Substitutions in a nanobody designed against a molybdopterin synthase sulfur carrier subunit

Target, the molybdopterin synthase sulfur carrier subunit from Chloroflexota: MEIKVHLFSILGDLLPAEARRGQATVSLSDGATVGDLLRQLGVDRRLGCQADEVVPRAGWQVTVNDRYEADPGRVLHDGELVRIFPPVAGG

Starting nanobody, numbered sequentially along the chain: EVQLVESGGGVVQPGGSLRLSCVASRILPSDHRMAWYRQTPGNQRDWLATIITIDAMIYADSVKGRFTVSRDNAKNTVYLQMNSLRPEDTALYYCRDDDNKYWGQGTLVTVSS

This is the structural model for those sequences.
Amino acid sequence: MEIKVHLFSILGDLLPAEARRGQATVSLSDGATVGDLLRQLGVDRRLGCQADEVVPRAGWQVTVNDRYEADPGRVLHDGELVRIFPPVAGG
Amino acid sequence: EVQLVESGGGVVQPGGSLRLSCVASRILPSDHRMAWYRQTPGNQRDWLATIITIDAMIYADSVKGRFTVSRDNAKNTVYLQMNSLRPEDTALYYCRDDDNKYWGQGTLVTVSS
Repeated sequence: MEIKVHLFSILGDLLPAEARRGQATVSLSDGATVGDLLRQLGVDRRLGCQADEVVPRAGWQVTVNDRYEADPGRVLHDGELVRIFPPVAGG
Repeated sequence: EVQLVESGGGVVQPGGSLRLSCVASRILPSDHRMAWYRQTPGNQRDWLATIITIDAMIYADSVKGRFTVSRDNAKNTVYLQMNSLRPEDTALYYCRDDDNKYWGQGTLVTVSS
């Protein structure tokens, strides 16, 4: 299946340099979850945490089809859009 | 140090298929991003596909649906399956370890009637 991703801020570096503005379409195995996507993209390594920790904590926000998602077990479907937002920066 | 060696290039008719291989001289960490690029004379190398894991791949729009990248970590090999080839796919094809920034030497693909 294909999942559209938009990785904001420092997470954009996880995508190929030619990926436009942190956006790419990622080919994944059918049945993959939000947590699987984050792990396979390397979000856990980039932030120094586990993928299930990123989704529910550390101030990072995840949306699926523009709806906030806190469950790393949420199963993804072909054509869905996942966005990952950084914590709000102070000052 | 790691050396990357591409193979599988050759001459093929339009509409044909080829599978390229990229063999690493040492075991690569399974989390290294491996990519394929191609280059025509006088132009920059164009990114084609990246495999992040055996289950996560990203493709350039120009090859999506025609090319498939895969990896076999037990063999230290990354593959590029190229289907429905066109004359504009004629190029020197390179494998790259994006995390270590190593390039292979390239394998030539010619699509010609």

All structures and binding changes described here were computed, and none was measured in the laboratory.

The first candidate, T50L+D55G, altered CDR2 of the starting design, which served as the initial reference. Binder T50 lay against target P16, and binder D55 hydrogen-bonded to target S29, both partners being in loops. The variant's predicted binding fell far below that of the reference, and no reliable complex was obtained. Leucine may have crowded the proline, or glycine may have cost a hydrogen bond and loosened the loop.

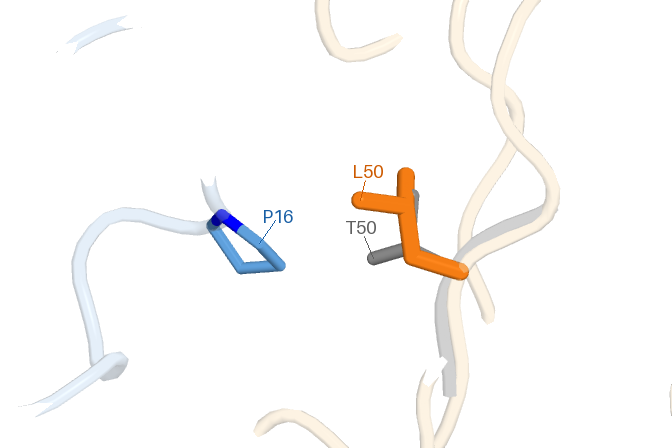
T50L overlaid on the reference pose near target P16, with the old side chain in gray, the new one in orange and target residues in blue. Only one of the repeated predictions is pictured each time, with dashes for its possible hydrogen bonds; the discussion ignores those that don't recur across predictions.

In R33Y+A56G, the replaced CDR1 arginine had hydrogen-bonded to the backbone of helical target residues D13 and L14, and the CDR2 alanine had rested on target Q40. The affinity prediction showed a large decline from the reference, with no dependable binding geometry. Arginine can donate hydrogen bonds to neighbouring backbone carbonyls at once, which tyrosine probably could not reproduce, although losing the alanine methyl may also have mattered.

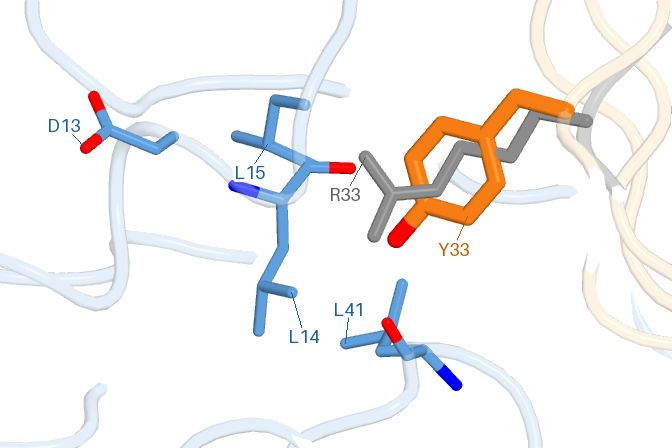
R33Y overlaid on the reference pose near target D13, L14, L15 and L41.

D31Q+R33N changed two CDR1 residues: D31, which formed a salt bridge with target R45, and R33, with its bonds to the target backbone. Binding dropped steeply, per the model, and the nanobody could not be placed with confidence. Both amides could still form hydrogen bonds in principle, but neither was charged, and asparagine was probably too short to reach arginine's partners.

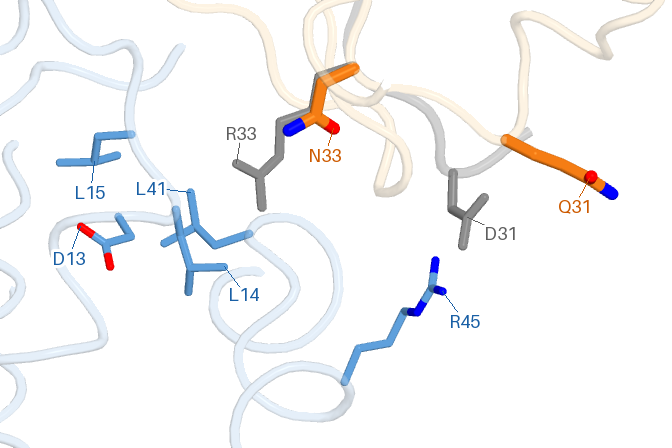
D31Q+R33N overlaid on the reference pose near target D13, L14 and R45.

R33S+T50A shortened the binder side chains that met the target D13–L14 backbone and P16, respectively. According to the prediction, this made the binder much worse at holding the target. The pose was uncertain, plausibly because serine and alanine left gaps along the same stretch of target chain.

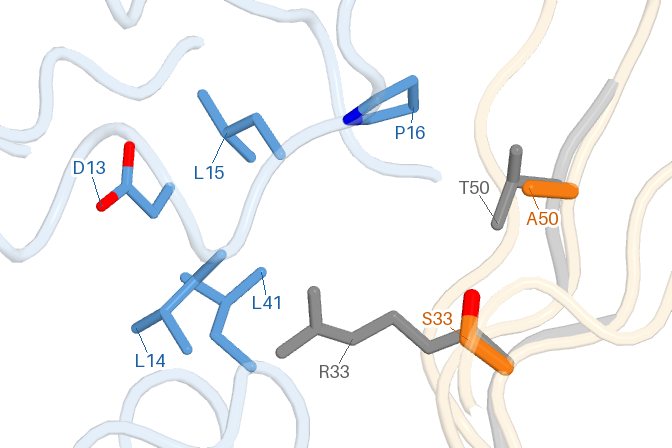
R33S+T50A overlaid on the reference pose near target D13, L14 and P16.

D31T+R33L again replaced the CDR1 residues paired with target R45 and the target D13–L14 backbone. The variant was predicted to underperform the reference by a wide margin and had no well-defined pose. A leucine side chain cannot donate hydrogen bonds, so it would presumably have left the target carbonyls without a partner.

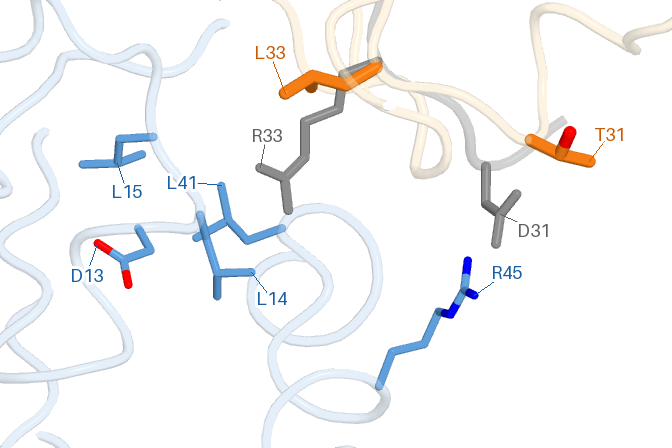
D31T+R33L overlaid on the reference pose near target D13, L14 and R45.

D31N+I52F replaced the binder aspartate salt-bridged to target R45 and the CDR2 isoleucine lying against helical target L41. Predicted affinity improved, and this candidate became the reference. N31 lay against R45 without the charge pairing, while F52 kept the L41 contact. Binder D55 and A56 also gained hydrogen bonds to target Q40, through the side chain of the former and the backbone of both. The aromatic ring may have filled the space beside L41 better and seated CDR2 against the helix, though the two substitutions were not separated. The salt bridge was evidently dispensable in this combination.

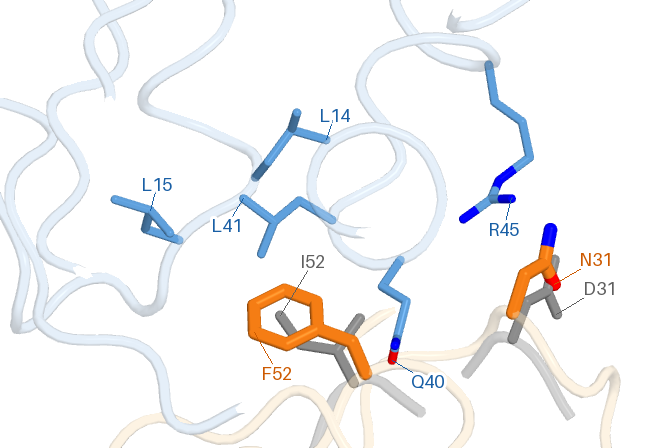
D31N+I52F near target L14, Q40, L41 and R45.

T53N+I54P changed adjacent CDR2 residues. In the new reference, T53 contacted and hydrogen-bonded to target Q40, whereas I54 only grazed it. Modelled binding rose, and both substitutions were carried into the next reference. The roles were exchanged: N53 made little contact, while P54 sat against Q40. Binder I58 also gained contact with target P16. Proline restricts the backbone and may have held the loop in a suitable shape, but its contribution was not isolated.

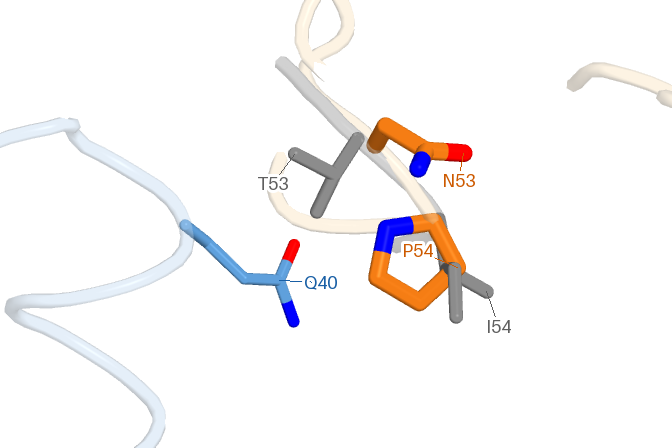
T53N+I54P near target Q40.

N31Y+P54D replaced the binder residues resting on target R45 and Q40. The prediction made this binder much less able to hold the target than the reference, and gave no trustworthy pose. Tyrosine may have been too bulky beside R45, or aspartate may have given up the shape and nonpolar surface supplied by proline.

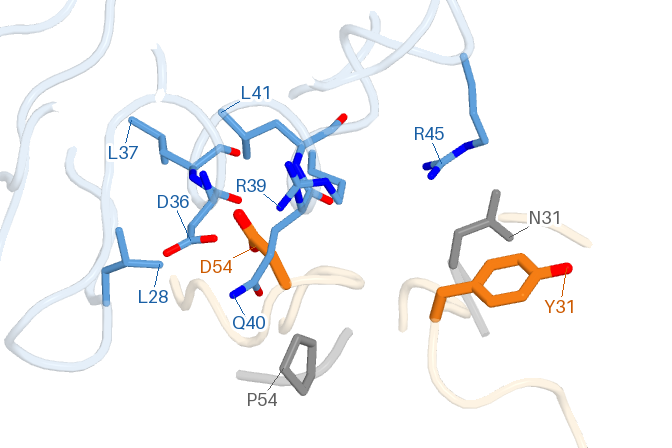
N31Y+P54D overlaid on the reference pose near target R39, Q40 and R45.

N31D+F52I restored two starting residues while keeping N53 and P54. In the reference, N31 contacted target R45, and F52 contacted target Q40 and L41. Computed binding was far weaker than for the reference, and the complex was no longer predicted reliably. The remodelled loop therefore appeared to depend on N31, F52 or both.

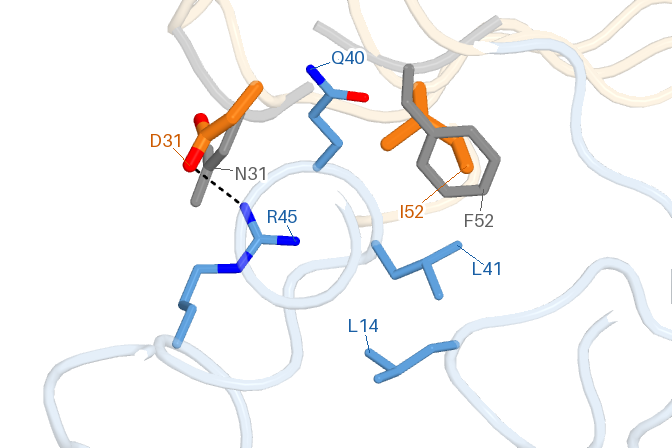
N31D+F52I near target L14, Q40, L41 and R45.

N31D+P54L exchanged the binder's asparagine at target R45 and its proline at target Q40. The predicted affinity declined sharply from the reference. L54 still lay against Q40, but D31 made no persistent contact, so restoring the charge did not restore the salt bridge. Because leucine preserved the contact at position 54, any cost there may have come from losing proline's rigidity.

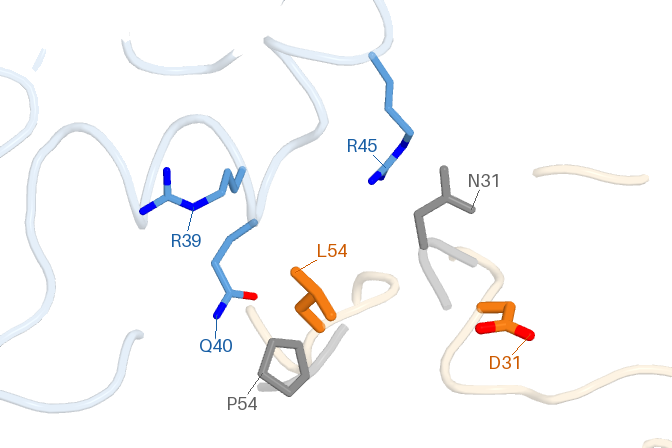
N31D+P54L near target R39, Q40 and R45.

R33Q+F52I replaced the binder arginine bonded to the target D13–L14 backbone and the ring lying on target Q40 and L41. Binding fell heavily in the model, and no convincing pose emerged. Glutamine is polar but shorter than arginine and uncharged, and isoleucine offers less surface than phenylalanine, so both contacts could have suffered.

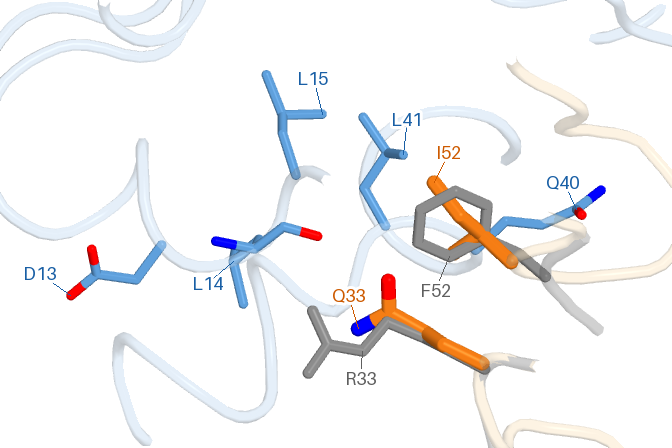
R33Q+F52I overlaid on the reference pose near target D13, L14, Q40 and L41.

F52L+D55E made two conservative changes in CDR2. F52 had covered target Q40 and L41, while D55 had hydrogen-bonded to target S29 and Q40 through its side chain and to Q40 through its backbone. According to the prediction, the binder became much worse at holding the target. L52 retained only L41, and E55 kept the S29 and backbone bonds but lost the side-chain bond to Q40. Preserving hydrophobicity and charge was apparently insufficient, suggesting that ring shape, acid length or both mattered around Q40.

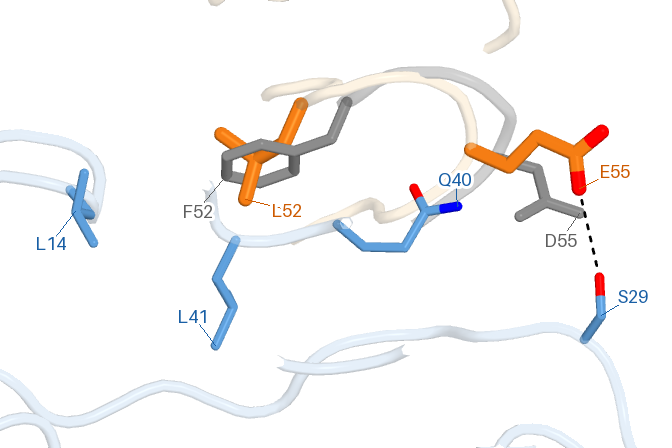
F52L+D55E near target S29, Q40 and L41.

P54G+D55Y replaced the binder proline on target Q40 and the aspartate linking target S29 and Q40. The variant was predicted to underperform the reference. G54 scarcely reached Q40, and Y55 kept only the backbone hydrogen bond. Elsewhere, binder F52 gained contact with target L15, and binder N53 settled against Q40 with a bond between their backbones. These gains may have partly offset the losses, since the decline was smaller than in the preceding candidate.

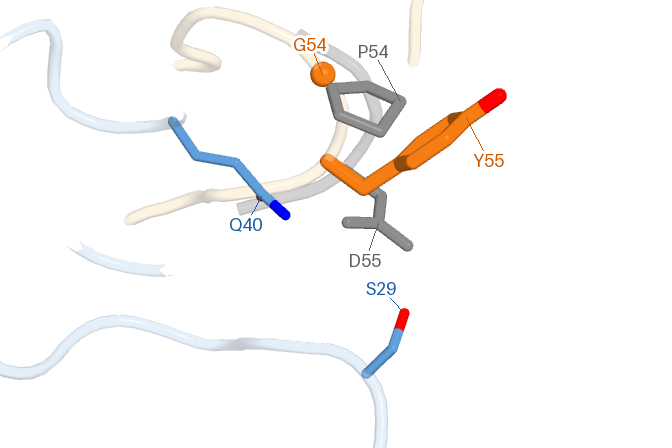
P54G+D55Y near target S29 and Q40.

R33F+F52A replaced the binder's arginine at the target D13–L14 backbone and its aromatic contact with target Q40 and L41. The affinity prediction was far below the reference, and the docking remained unresolved. Phenylalanine at 33 had no side-chain hydrogen-bond donor, and alanine at 52 probably left a cavity.

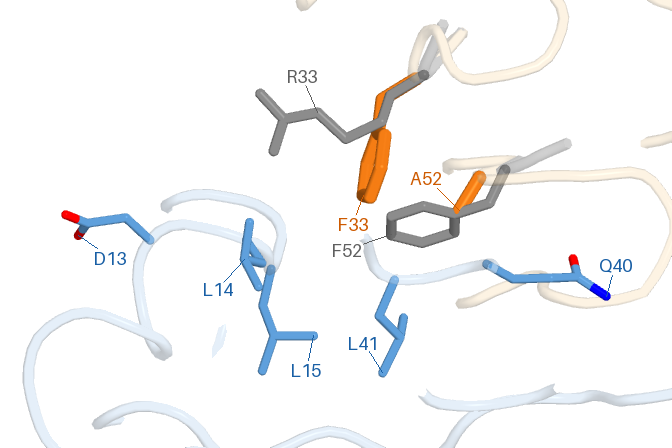
R33F+F52A overlaid on the reference pose near target D13, L14, Q40 and L41.

T50I+M57Y changed binder T50, now only brushing target P16, and binder M57, which lay against strand residue S27 of the target and hydrogen-bonded to it backbone to backbone. Modelled binding dropped greatly, without a reliable pose. Tyrosine could in principle have kept the backbone bond, so the earlier contacts did not explain the loss; crowding by either new side chain was one possibility.

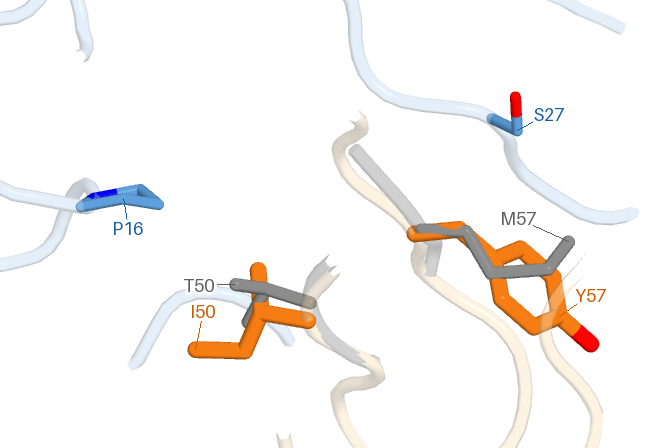
T50I+M57Y near target P16 and S27.

D55Q+I58V altered the binder aspartate bonded to target S29 and Q40, and the isoleucine contacting target P16 and strand residues A24 and V26. The prediction indicated a much poorer hold on the target. Q55 made only glancing contacts, and V58 kept A24 and V26 but lost P16. Binder P54 and A56 also came away from Q40, although N53 gained contact and a hydrogen bond to its backbone. The pattern suggested that CDR2 had shifted and that valine was too short to span the hydrophobic patch.

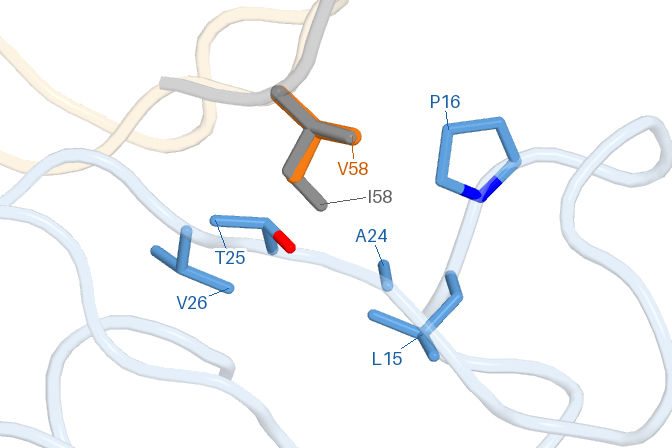
I58V near target P16, A24 and V26.

D55E+A56Y replaced the binder aspartate bridging target S29 and Q40, and the alanine that rested on Q40 and bonded to it through the backbone. The variant's computed binding lagged far behind the reference, and its position on the target was uncertain. An earlier E55 candidate had retained a pose, hinting that tyrosine was too large at 56, though the other substitution differed between them.

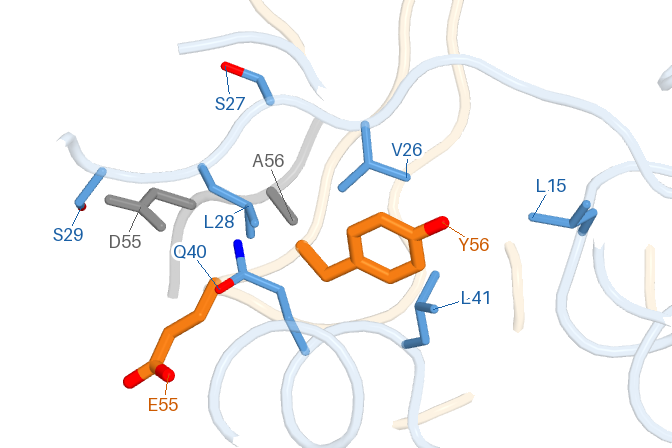
D55E+A56Y near target S27, S29, Q40 and L41.

F52Y+Y59L changed the binder ring on target Q40 and L41, and a CDR2 tyrosine that only skimmed target S27. Predicted affinity improved, and the candidate became the reference. Y52 kept both contacts and added a hydrogen bond to the backbone of target L14, while L59 had no lasting contact. The added hydroxyl offered a plausible explanation, reaching a polar backbone group without sacrificing the ring, but an indirect effect of Y59L could not be excluded.

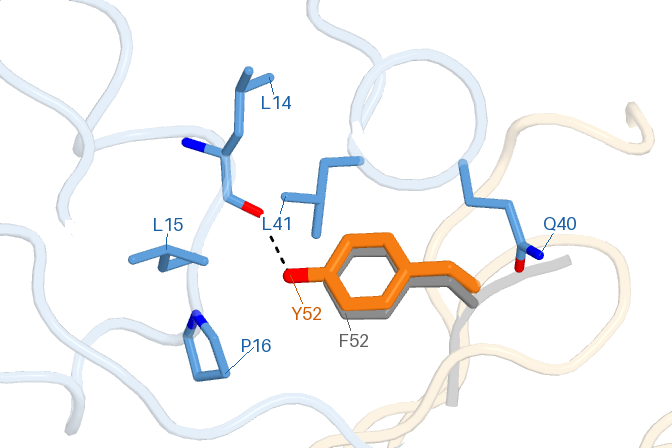
F52Y near target L14, Q40 and L41.

P54R+D55Y replaced the binder proline against target Q40 and the aspartate bonded to target S29 and Q40. Binding fell far below the reference, per the model. R54 found no stable partner, and Y55 touched Q40 without hydrogen bonding. Binder Y52 and A56 lost their hold on Q40, while Y52 gained contact with target L14 and N53 bonded to the Q40 backbone. As in the earlier Y55 candidate, the loop appeared to rearrange without fully replacing the lost interactions.

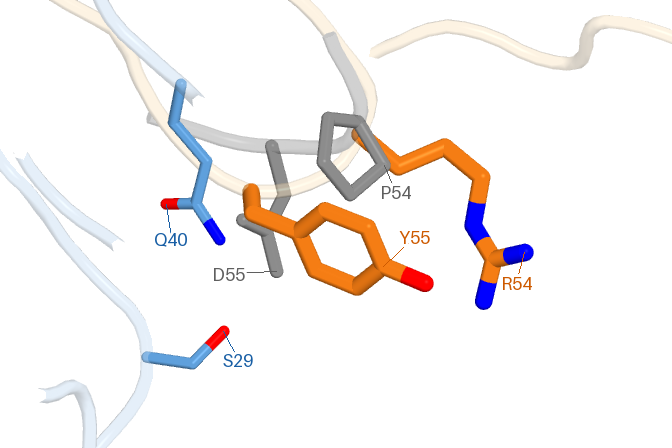
P54R+D55Y near target S29 and Q40.

The best design overall was thus the F52Y+Y59L candidate, which differed from the start by D31N+I52Y+T53N+I54P+Y59L. It had a confidently predicted interface and far better predicted binding than the starting nanobody.

Final sequence: EVQLVESGGGVVQPGGSLRLSCVASRILPSNHRMAWYRQTPGNQRDWLATIYNPDAMILADSVKGRFTVSRDNAKNTVYLQMNSLRPEDTALYYCRDDDNKYWGQGTLVTVSS

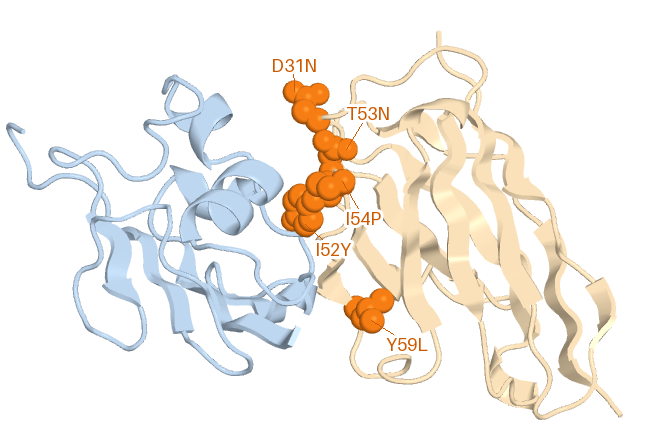
The final complex, with the target in pale blue, the binder in pale orange and side chains differing from the start as orange spheres.

Taken together, the predictions favored a binder that satisfied the target's exposed backbone at D13–L15 and fitted CDR2 closely around target Q40 and L41. Binder R33 donated hydrogen bonds to that backbone, and every candidate lacking it lost a reliable pose. Position 52 favored an aromatic ring, with tyrosine also reaching the L14 backbone. Around Q40, the preferred arrangement was a rigid P54, a short acidic D55 that also bonded to target S29, and a small A56. Binder I58 supplied hydrophobic contact with target P16, A24 and V26, with T50 and framework W47 also against P16, while the M57 backbone paired with target S27. Neutral N31 sufficed beside target R45.

The predictions argued against replacing R33, returning to an aliphatic residue at 52, lengthening or neutralizing D55, and exchanging T50, P54 or A56 for the alternatives tried. Because every candidate carried two substitutions, these preferences were inferences, best supported at positions 33, 52 and 55, where the same trend recurred with different accompanying changes.